Designing a minibinder against a DUF2141 domain

How does a helix cover a surface where aromatic and aliphatic side chains on beta strands lie beside a glutamate and glycine-containing loops? Burying nonpolar surface is generally favorable, but polar groups stripped of water need new partners. This was the problem posed by the DUF2141 domain-containing protein from Rhodospirillales bacterium TMPK1.

Target sequence: MKHASPGLLLAAFLWALPPTPFASAADLIIDVTNVRSSRGHVALAVCDPERFGGPDCTLVGASEAREGTTRVIVRNVPPGRWAVEAFHDENDNQQFDTNFLGLPTEGFGFSNDPRLRGKPLFEESAIDVREPRTEITLRLRNSLFE

Starting minibinder, 68 residues: NAIYEYYRKAFEEVGDDDEKLEELVEELYELIEELAEEGDDEAYEEAYELYYIFSLTLHMRRLARLLQ

Here is the predicted structure of the unmutated complex.
Amino acid sequence: MKHASPGLLLAAFLWALPPTPFASAADLIIDVTNVRSSRGHVALAVCDPERFGGPDCTLVGASEAREGTTRVIVRNVPPGRWAVEAFHDENDNQQFDTNFLGLPTEGFGFSNDPRLRGKPLFEESAIDVREPRTEITLRLRNSLFE
Amino acid sequence: NAIYEYYRKAFEEVGDDDEKLEELVEELYELIEELAEEGDDEAYEEAYELYYIFSLTLHMRRLARLLQ
């Protein structure tokens, strides 16, 4: 059966390929800068365009805060376009704190350090993640109008 | 200042309810467009500043909830 043999070999070859997790992911290393104290944690999310600004962003990470620069590593990030959003949870209450006027009292930032002019936009924060490792800097703002 | 007074109170009443905060953000967006057409520059700047504050806060609250 000449036609069955070539089809079987092709199928077997496809199934012999290495698992996708080894071939399709990167380590995203984020150096969060302008961290004003070593209290609490620096926490962040790595969001695709569809989930940016929504309640179900894809990937998260956190690290104990180190004044100045805090490194956070998010592993197994598929290559592609992503935006990173971060804040310094200085009192470890797992909330983004504001004063009674609604102004942020904790540091916050986005990849690419966009000029924020209202609703944060994915395209202004977008970065390219590439295998095997992508390293970026994300600067926190400790005031809304920096 | 009437805009600041109204939305400051509205923000206080929102509390931790992200859906209500989103509604305020949407209301401010519509107000900004109206004020831009009318040419009321002072009111426009006030509404725009609040839109920026509340939009950012909503965005960051959603991030914080991902960690919970």

All structures and outcomes here were computed from models of the interface, and none was measured. The binder met the target mainly through helix 3, with a small contribution from helix 1. Each round made one or more swaps in the binder and was compared with the reference, meaning the best design so far.

Round 1 tried L63M in helix 3, where leucine rested on target strand residues L44, A45, E85, A86 and F87. Predicted affinity was maintained, and the reference stayed. Methionine covered nearly the same patch, trading target A86 for A43, which suggested that another nonpolar chain of similar size could serve.

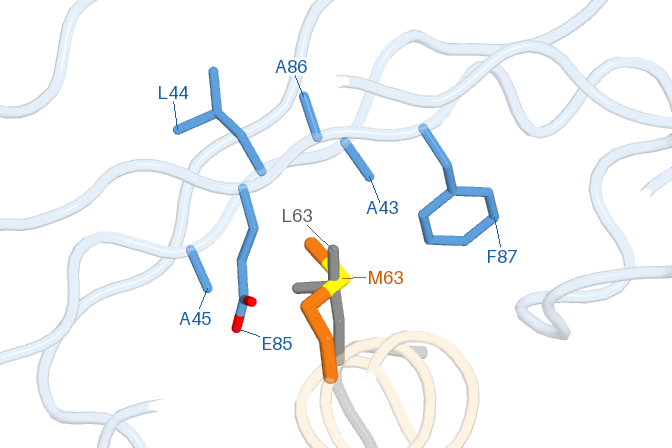
L63M, with the old side chain gray, the new one orange, and target A43, L44, A45, E85, A86 and F87 blue. In every panel, a dashed line is a polar contact in that particular model; the text goes by what most predictions agree on, which may be fewer bonds.

Round 2 made Y48K in helix 3. The tyrosine lay against target R117 and hydrogen-bonded to its backbone. In the model this looked like a wash, and it was not kept. Lysine found no lasting partner, so the tyrosine's contacts probably contributed little.

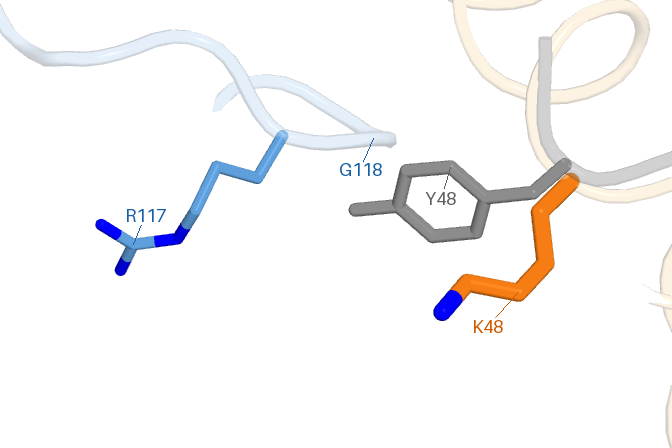
Y48K beside target R117 and G118.

Round 3 tested R62Q in helix 3, where arginine hydrogen-bonded to the backbone of target G53 and touched G54. The swap was expected to lower affinity and was dropped. Glutamine lay against target G54 and P55 without the hydrogen bond, perhaps because it lacked arginine's reach.

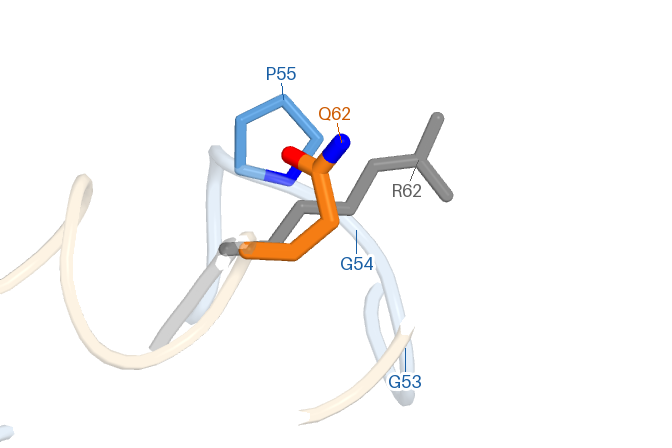
R62Q with target G53, G54 and P55.

Round 4 applied Y48L to the tyrosine that met target R117. It registered as a possible neutral change in predicted affinity, leaving the reference in place. Leucine made no steady contact, and neighboring binder residues lost touch with target L144 and F145. This edge of the interface appeared forgiving.

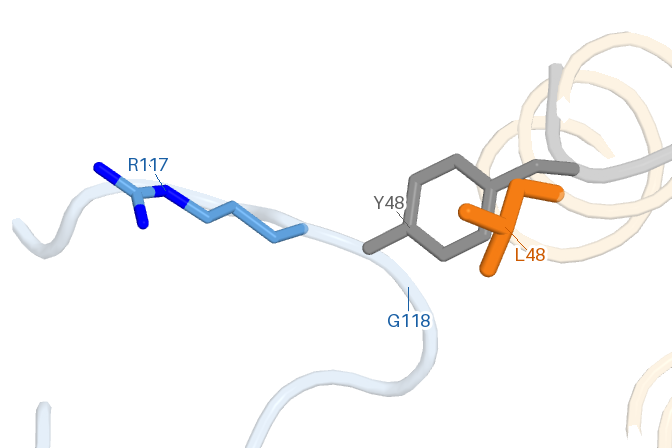
Y48L beside target R117 and G118.

Round 5 combined E49Q/L66R in helix 3. The glutamate touched target F145, and the leucine touched target D56, C57 and V60. Predicted binding weakened relative to the reference, and both were discarded. Glutamine had no steady partner, while arginine kept target C57 and V60 and hydrogen-bonded to the C57 backbone. That bond apparently did not offset the cost, which could have come from either swap.

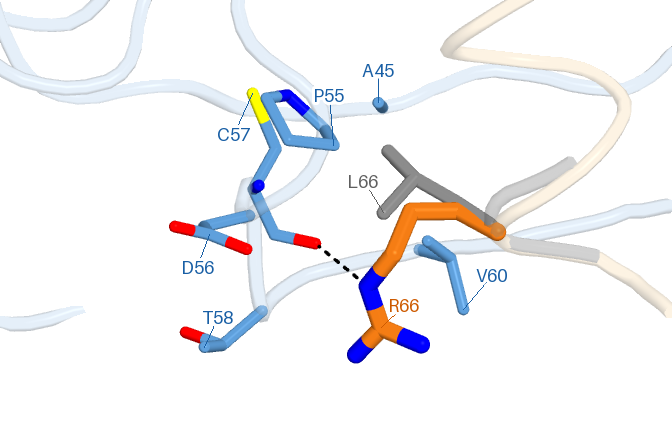
L66R near target P55, D56, C57 and V60.

Round 6 introduced Y52L/L56W/A64T along helix 3. The tyrosine contacted target L116, G118, L144 and F145 and hydrogen-bonded to the L144 backbone. The leucine sat on target F108, F110 and L144, and the alanine on target F87 and Q95. Predicted affinity decreased sharply, and the set was rejected. The binder could no longer be placed reliably. Crowding by tryptophan was plausible, but there were no dependable contacts to show it.

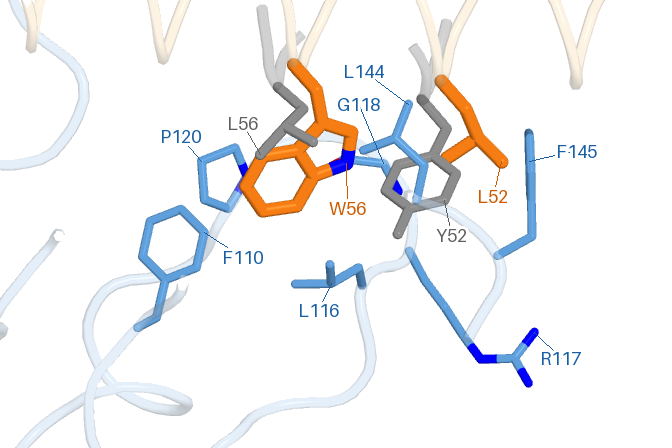
L56W and Y52L with target F110, L116, G118, L144 and F145.

Round 7 made T57M in helix 3, where threonine touched target T98 and hydrogen-bonded to the G102 backbone. Computationally it looked like an even trade, so threonine stayed. Methionine reached target F96, T98 and P104, and this added packing may have balanced the loss of the hydrogen bond and of contacts elsewhere.

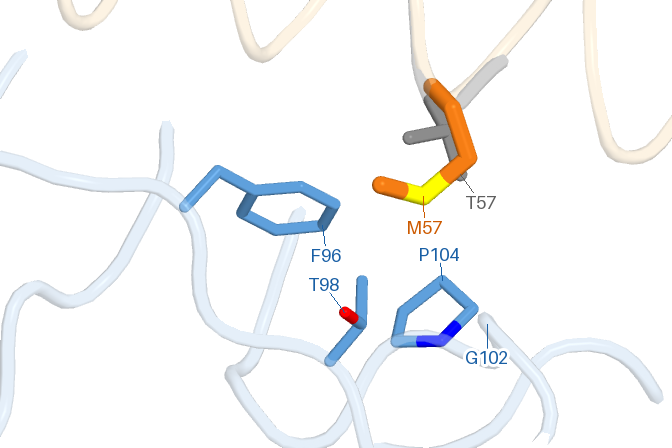
T57M among target F96, T98, G102 and P104.

Round 8 paired S55K/H59L in helix 3. The serine touched target K119, while the histidine contacted target F52, G53, F110 and P120 and hydrogen-bonded to E85. The pair was expected to lower affinity greatly and was set aside. No trustworthy bound arrangement emerged. Lysine may have repelled target K119, or leucine may have suited the surroundings of target E85 poorly, but the two effects were not separated.

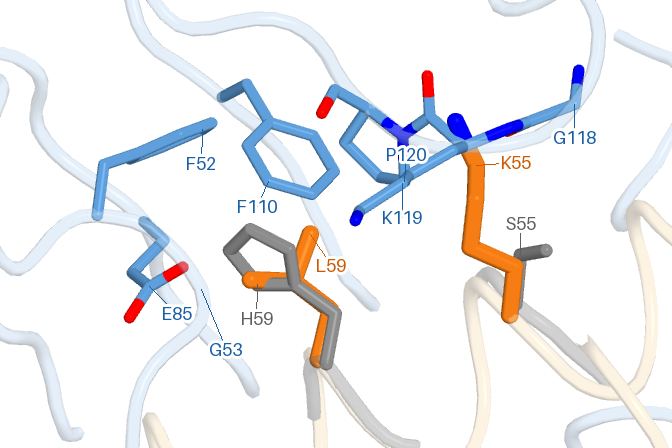
H59L and S55K, laid onto the earlier design's pose, with target F52, E85, F110, K119 and P120.

Round 9 tried L67F at the end of helix 3, where leucine touched target A43, V60 and F87. The prediction flagged a possible affinity gain, and this design became the reference. Phenylalanine kept target A43 and V60, left F87, and added L44 and G61. Its flat ring probably covered the strands better, since glycine and alanine leave room for a broad side chain.

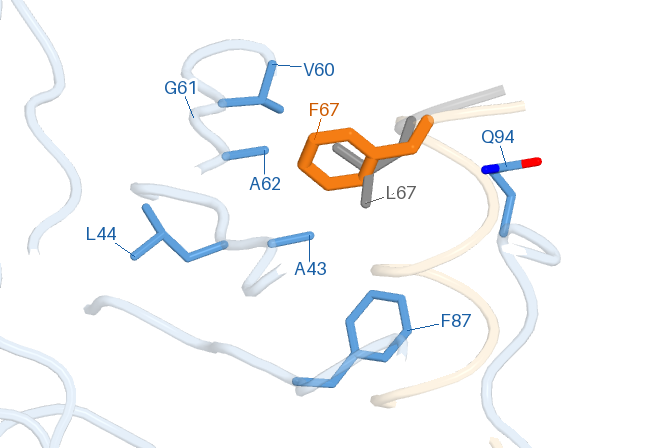
L67F with target A43, L44, V60, G61 and F87.

Round 10 tested R8Y in helix 1, where arginine leaned on target L101. Predicted binding was essentially unchanged from the new reference, and arginine was retained. Tyrosine touched the same leucine, suggesting that this contact did not depend on charge.

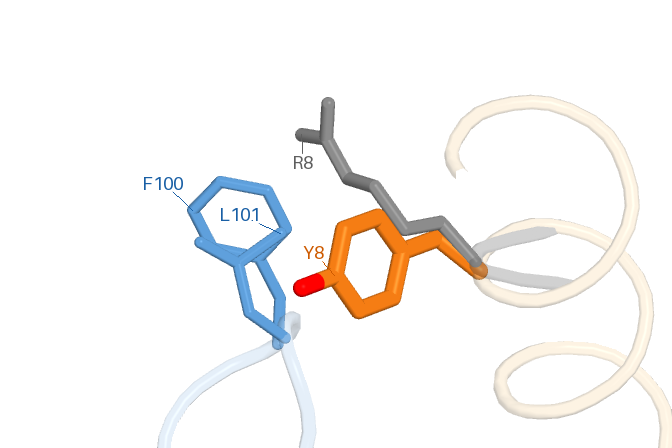
R8Y beside target F100 and L101.

Round 11 made L63H, replacing the leucine seated on target L44, A45, E85, A86 and F87. Predicted affinity decreased steeply, and the swap was dropped. Histidine retained most of those neighbors, so the likely problem was chemical: unlike methionine, it put a rigid, polar ring on a largely nonpolar patch.

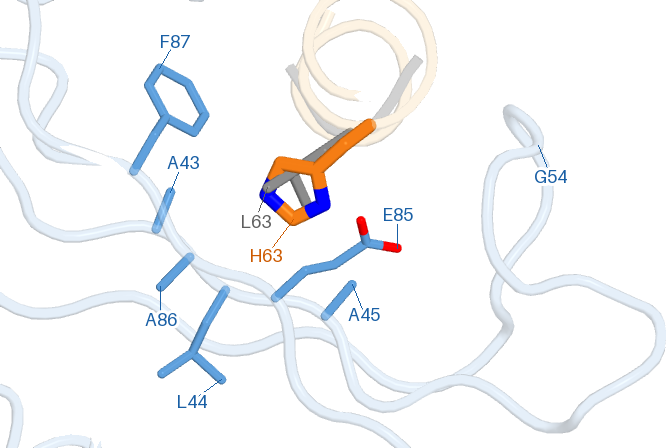
L63H with target L44, A45, E85, A86 and F87.

Round 12 combined Y51V/L56W/A64E in helix 3. The tyrosine touched target G118, the leucine target F108, F110 and L144, and the alanine target F87, Q95 and F96. In silico this looked like a major downgrade, and the reference held. The model gave no reliable placement. Tryptophan at binder position 56 was shared with round 6, but so was a larger residue at 64, leaving both under suspicion.

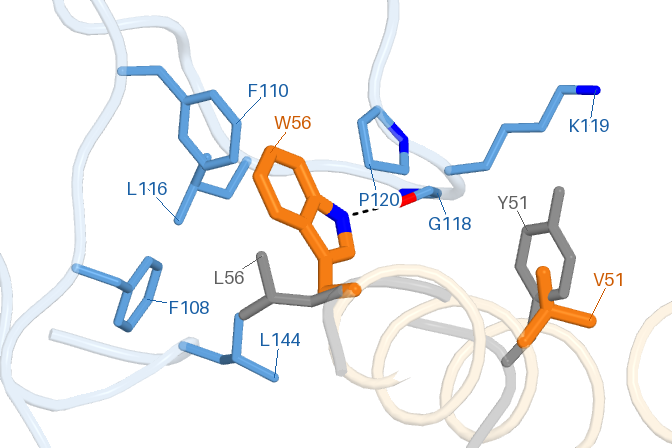
L56W and Y51V near target F108, F110, G118 and L144.

Round 13 introduced Y51K/L56Q/L66R. The old residues met, respectively, target G118, the target's F108, F110 and L144, and target C57 and V60. The set was expected to lower affinity substantially and was discarded. Lysine only grazed target R117 and G118, and arginine again bonded to the target C57 backbone. Glutamine contacted target L116, P120 and L144 and hydrogen-bonded to the G118 backbone. Its departure from the phenylalanines was a plausible cost, though it was not tested alone.

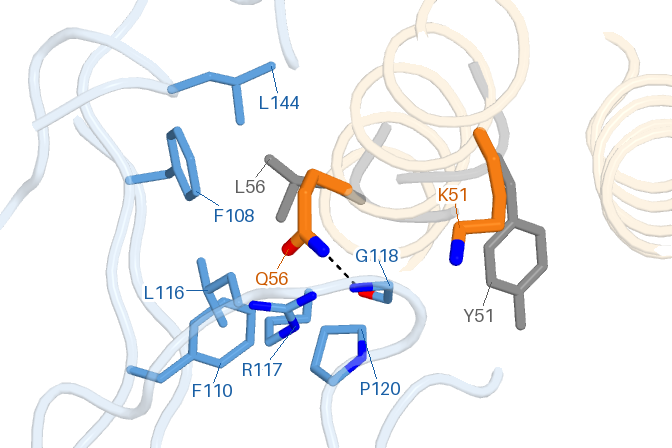
L56Q and Y51K with target F108, F110, L116, R117, G118 and P120.

Round 14 applied F67N to the ring lying across target A43, L44, V60 and G61. The calculation flagged a possible affinity loss, so phenylalanine stayed. Asparagine reached only target A43 and V60, supporting the idea that broad nonpolar coverage mattered here.

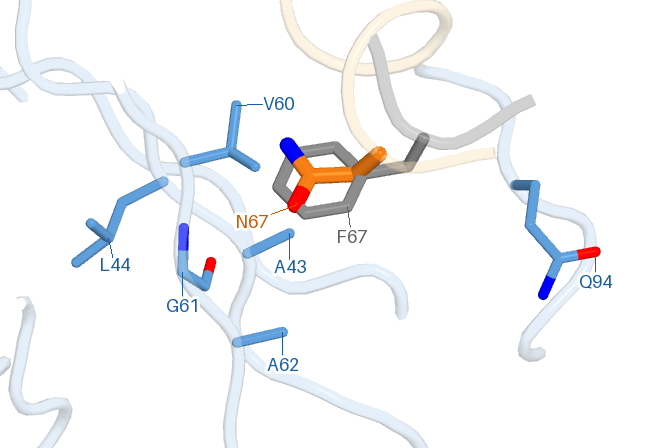
F67N with target A43, L44, V60 and G61.

Round 15 paired T57V/H59T. The threonine hydrogen-bonded to the target G102 backbone, and the histidine bonded to target E85 while touching F52, G53, F110 and P120. Predicted binding improved, and both swaps entered the reference. Valine rested on target T98 and P104, and the new threonine on target F110 and P120. Both hydrogen bonds were gone, so they may have barely repaid the cost of shedding water. Neither swap could be credited alone, but histidine was evidently not essential.

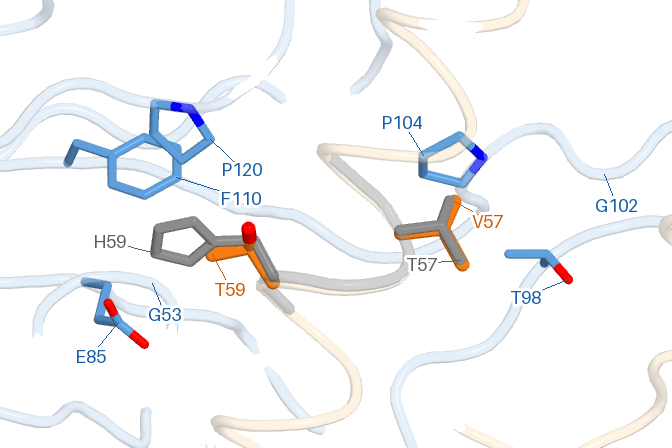
H59T and T57V with target E85, T98, G102, P104, F110 and P120.

Round 16 tested A64V, where alanine sat against target F87 and Q95. Predicted affinity decreased, and alanine was kept. Valine held those neighbors and added target F96, so the contacts did not explain the loss. A tight fit or valine's weaker preference for helices might have been responsible.

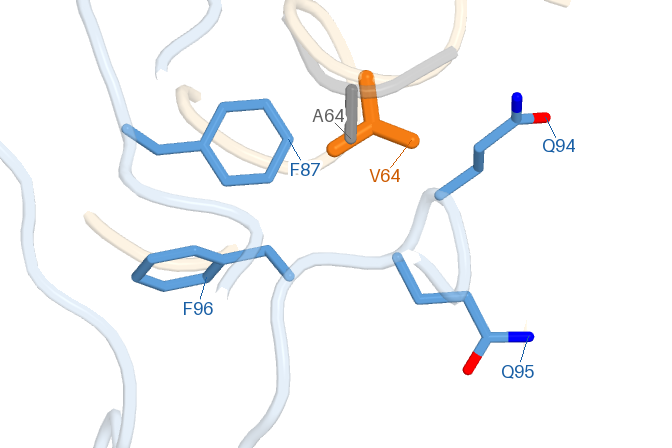
A64V near target F87, Q94, Q95 and F96.

Round 17 made E5D/E12Q/Y52M. Neither helix 1 glutamate had a steady target contact, while the tyrosine touched target L116, G118 and L144. In the model this looked like an upgrade, and all three were carried forward. Aspartate remained without a partner, glutamine hydrogen-bonded to the target F100 backbone, and methionine lay on target L116 and R117. The new bond or the more flexible side chain could have helped, but no swap was isolated.

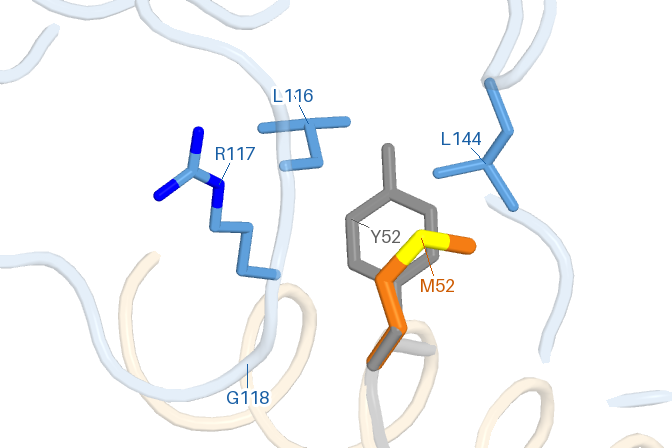
Y52M with target L116, R117, G118 and L144.

Round 18 combined F11N/L63R. The helix 1 phenylalanine touched target G102, and the leucine occupied target L44, A45, E85, A86 and F87. The prediction flagged a large possible loss of affinity, and the pair was rejected. Asparagine merely brushed target G102. Arginine formed a salt bridge with target E85 and hydrogen bonds to the G54 and D56 backbones, but abandoned the nonpolar patch. Alongside L63H, this suggested that polar interactions were a poor substitute for leucine's packing, although F11N may have contributed.

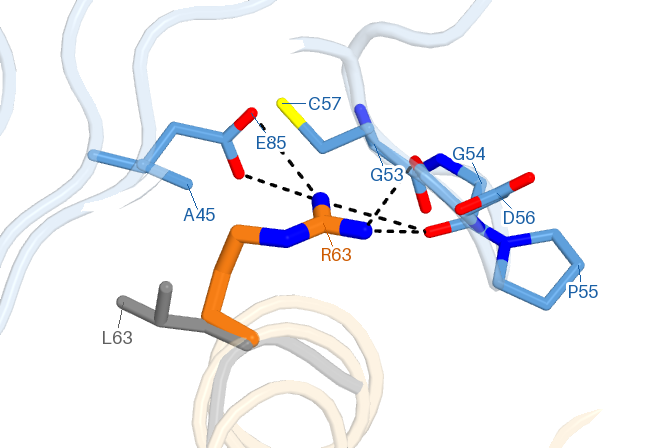
L63R with target A45, G54, D56 and E85.

The best design overall came from round 17. It carried E5D/E12Q/Y52M/T57V/H59T/L67F, had a confidently modelled interface, and was predicted to bind far better than the start.

Final sequence: NAIYDYYRKAFQEVGDDDEKLEELVEELYELIEELAEEGDDEAYEEAYELYMIFSLVLTMRRLARLFQ

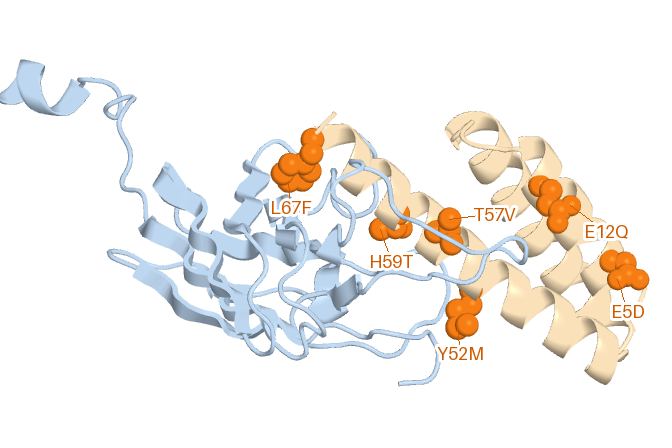
The final complex, with the target pale blue, the binder pale orange, and side chains that differ from the start as orange spheres.

The predictions favored a helix laying a largely nonpolar face across the target's strands. Binder position 63 suited leucine or methionine over target L44, A45 and F87, and position 67 did best with phenylalanine. Binder L56 and M60 covered target F108 and F110, although M60 was never varied and L56 was changed only alongside other residues. Alanine was preferred at binder position 64, and compact valine and threonine were favored as a pair at 57 and 59.

Around that core, the predictions favored binder R62 reaching the target's loop backbone, and binder D5, Q12 and M52 as a group, while positions 8 and 48 tolerated the replacements tried. They argued against polar or charged residues at binder position 63, a small polar one at 67 and added bulk at 64. With less certainty, they also disfavored tryptophan or glutamine at 56, arginine at 66 and the S55K/H59L pair. Above all, they favored keeping the nonpolar patch covered over trading that cover for extra hydrogen bonds.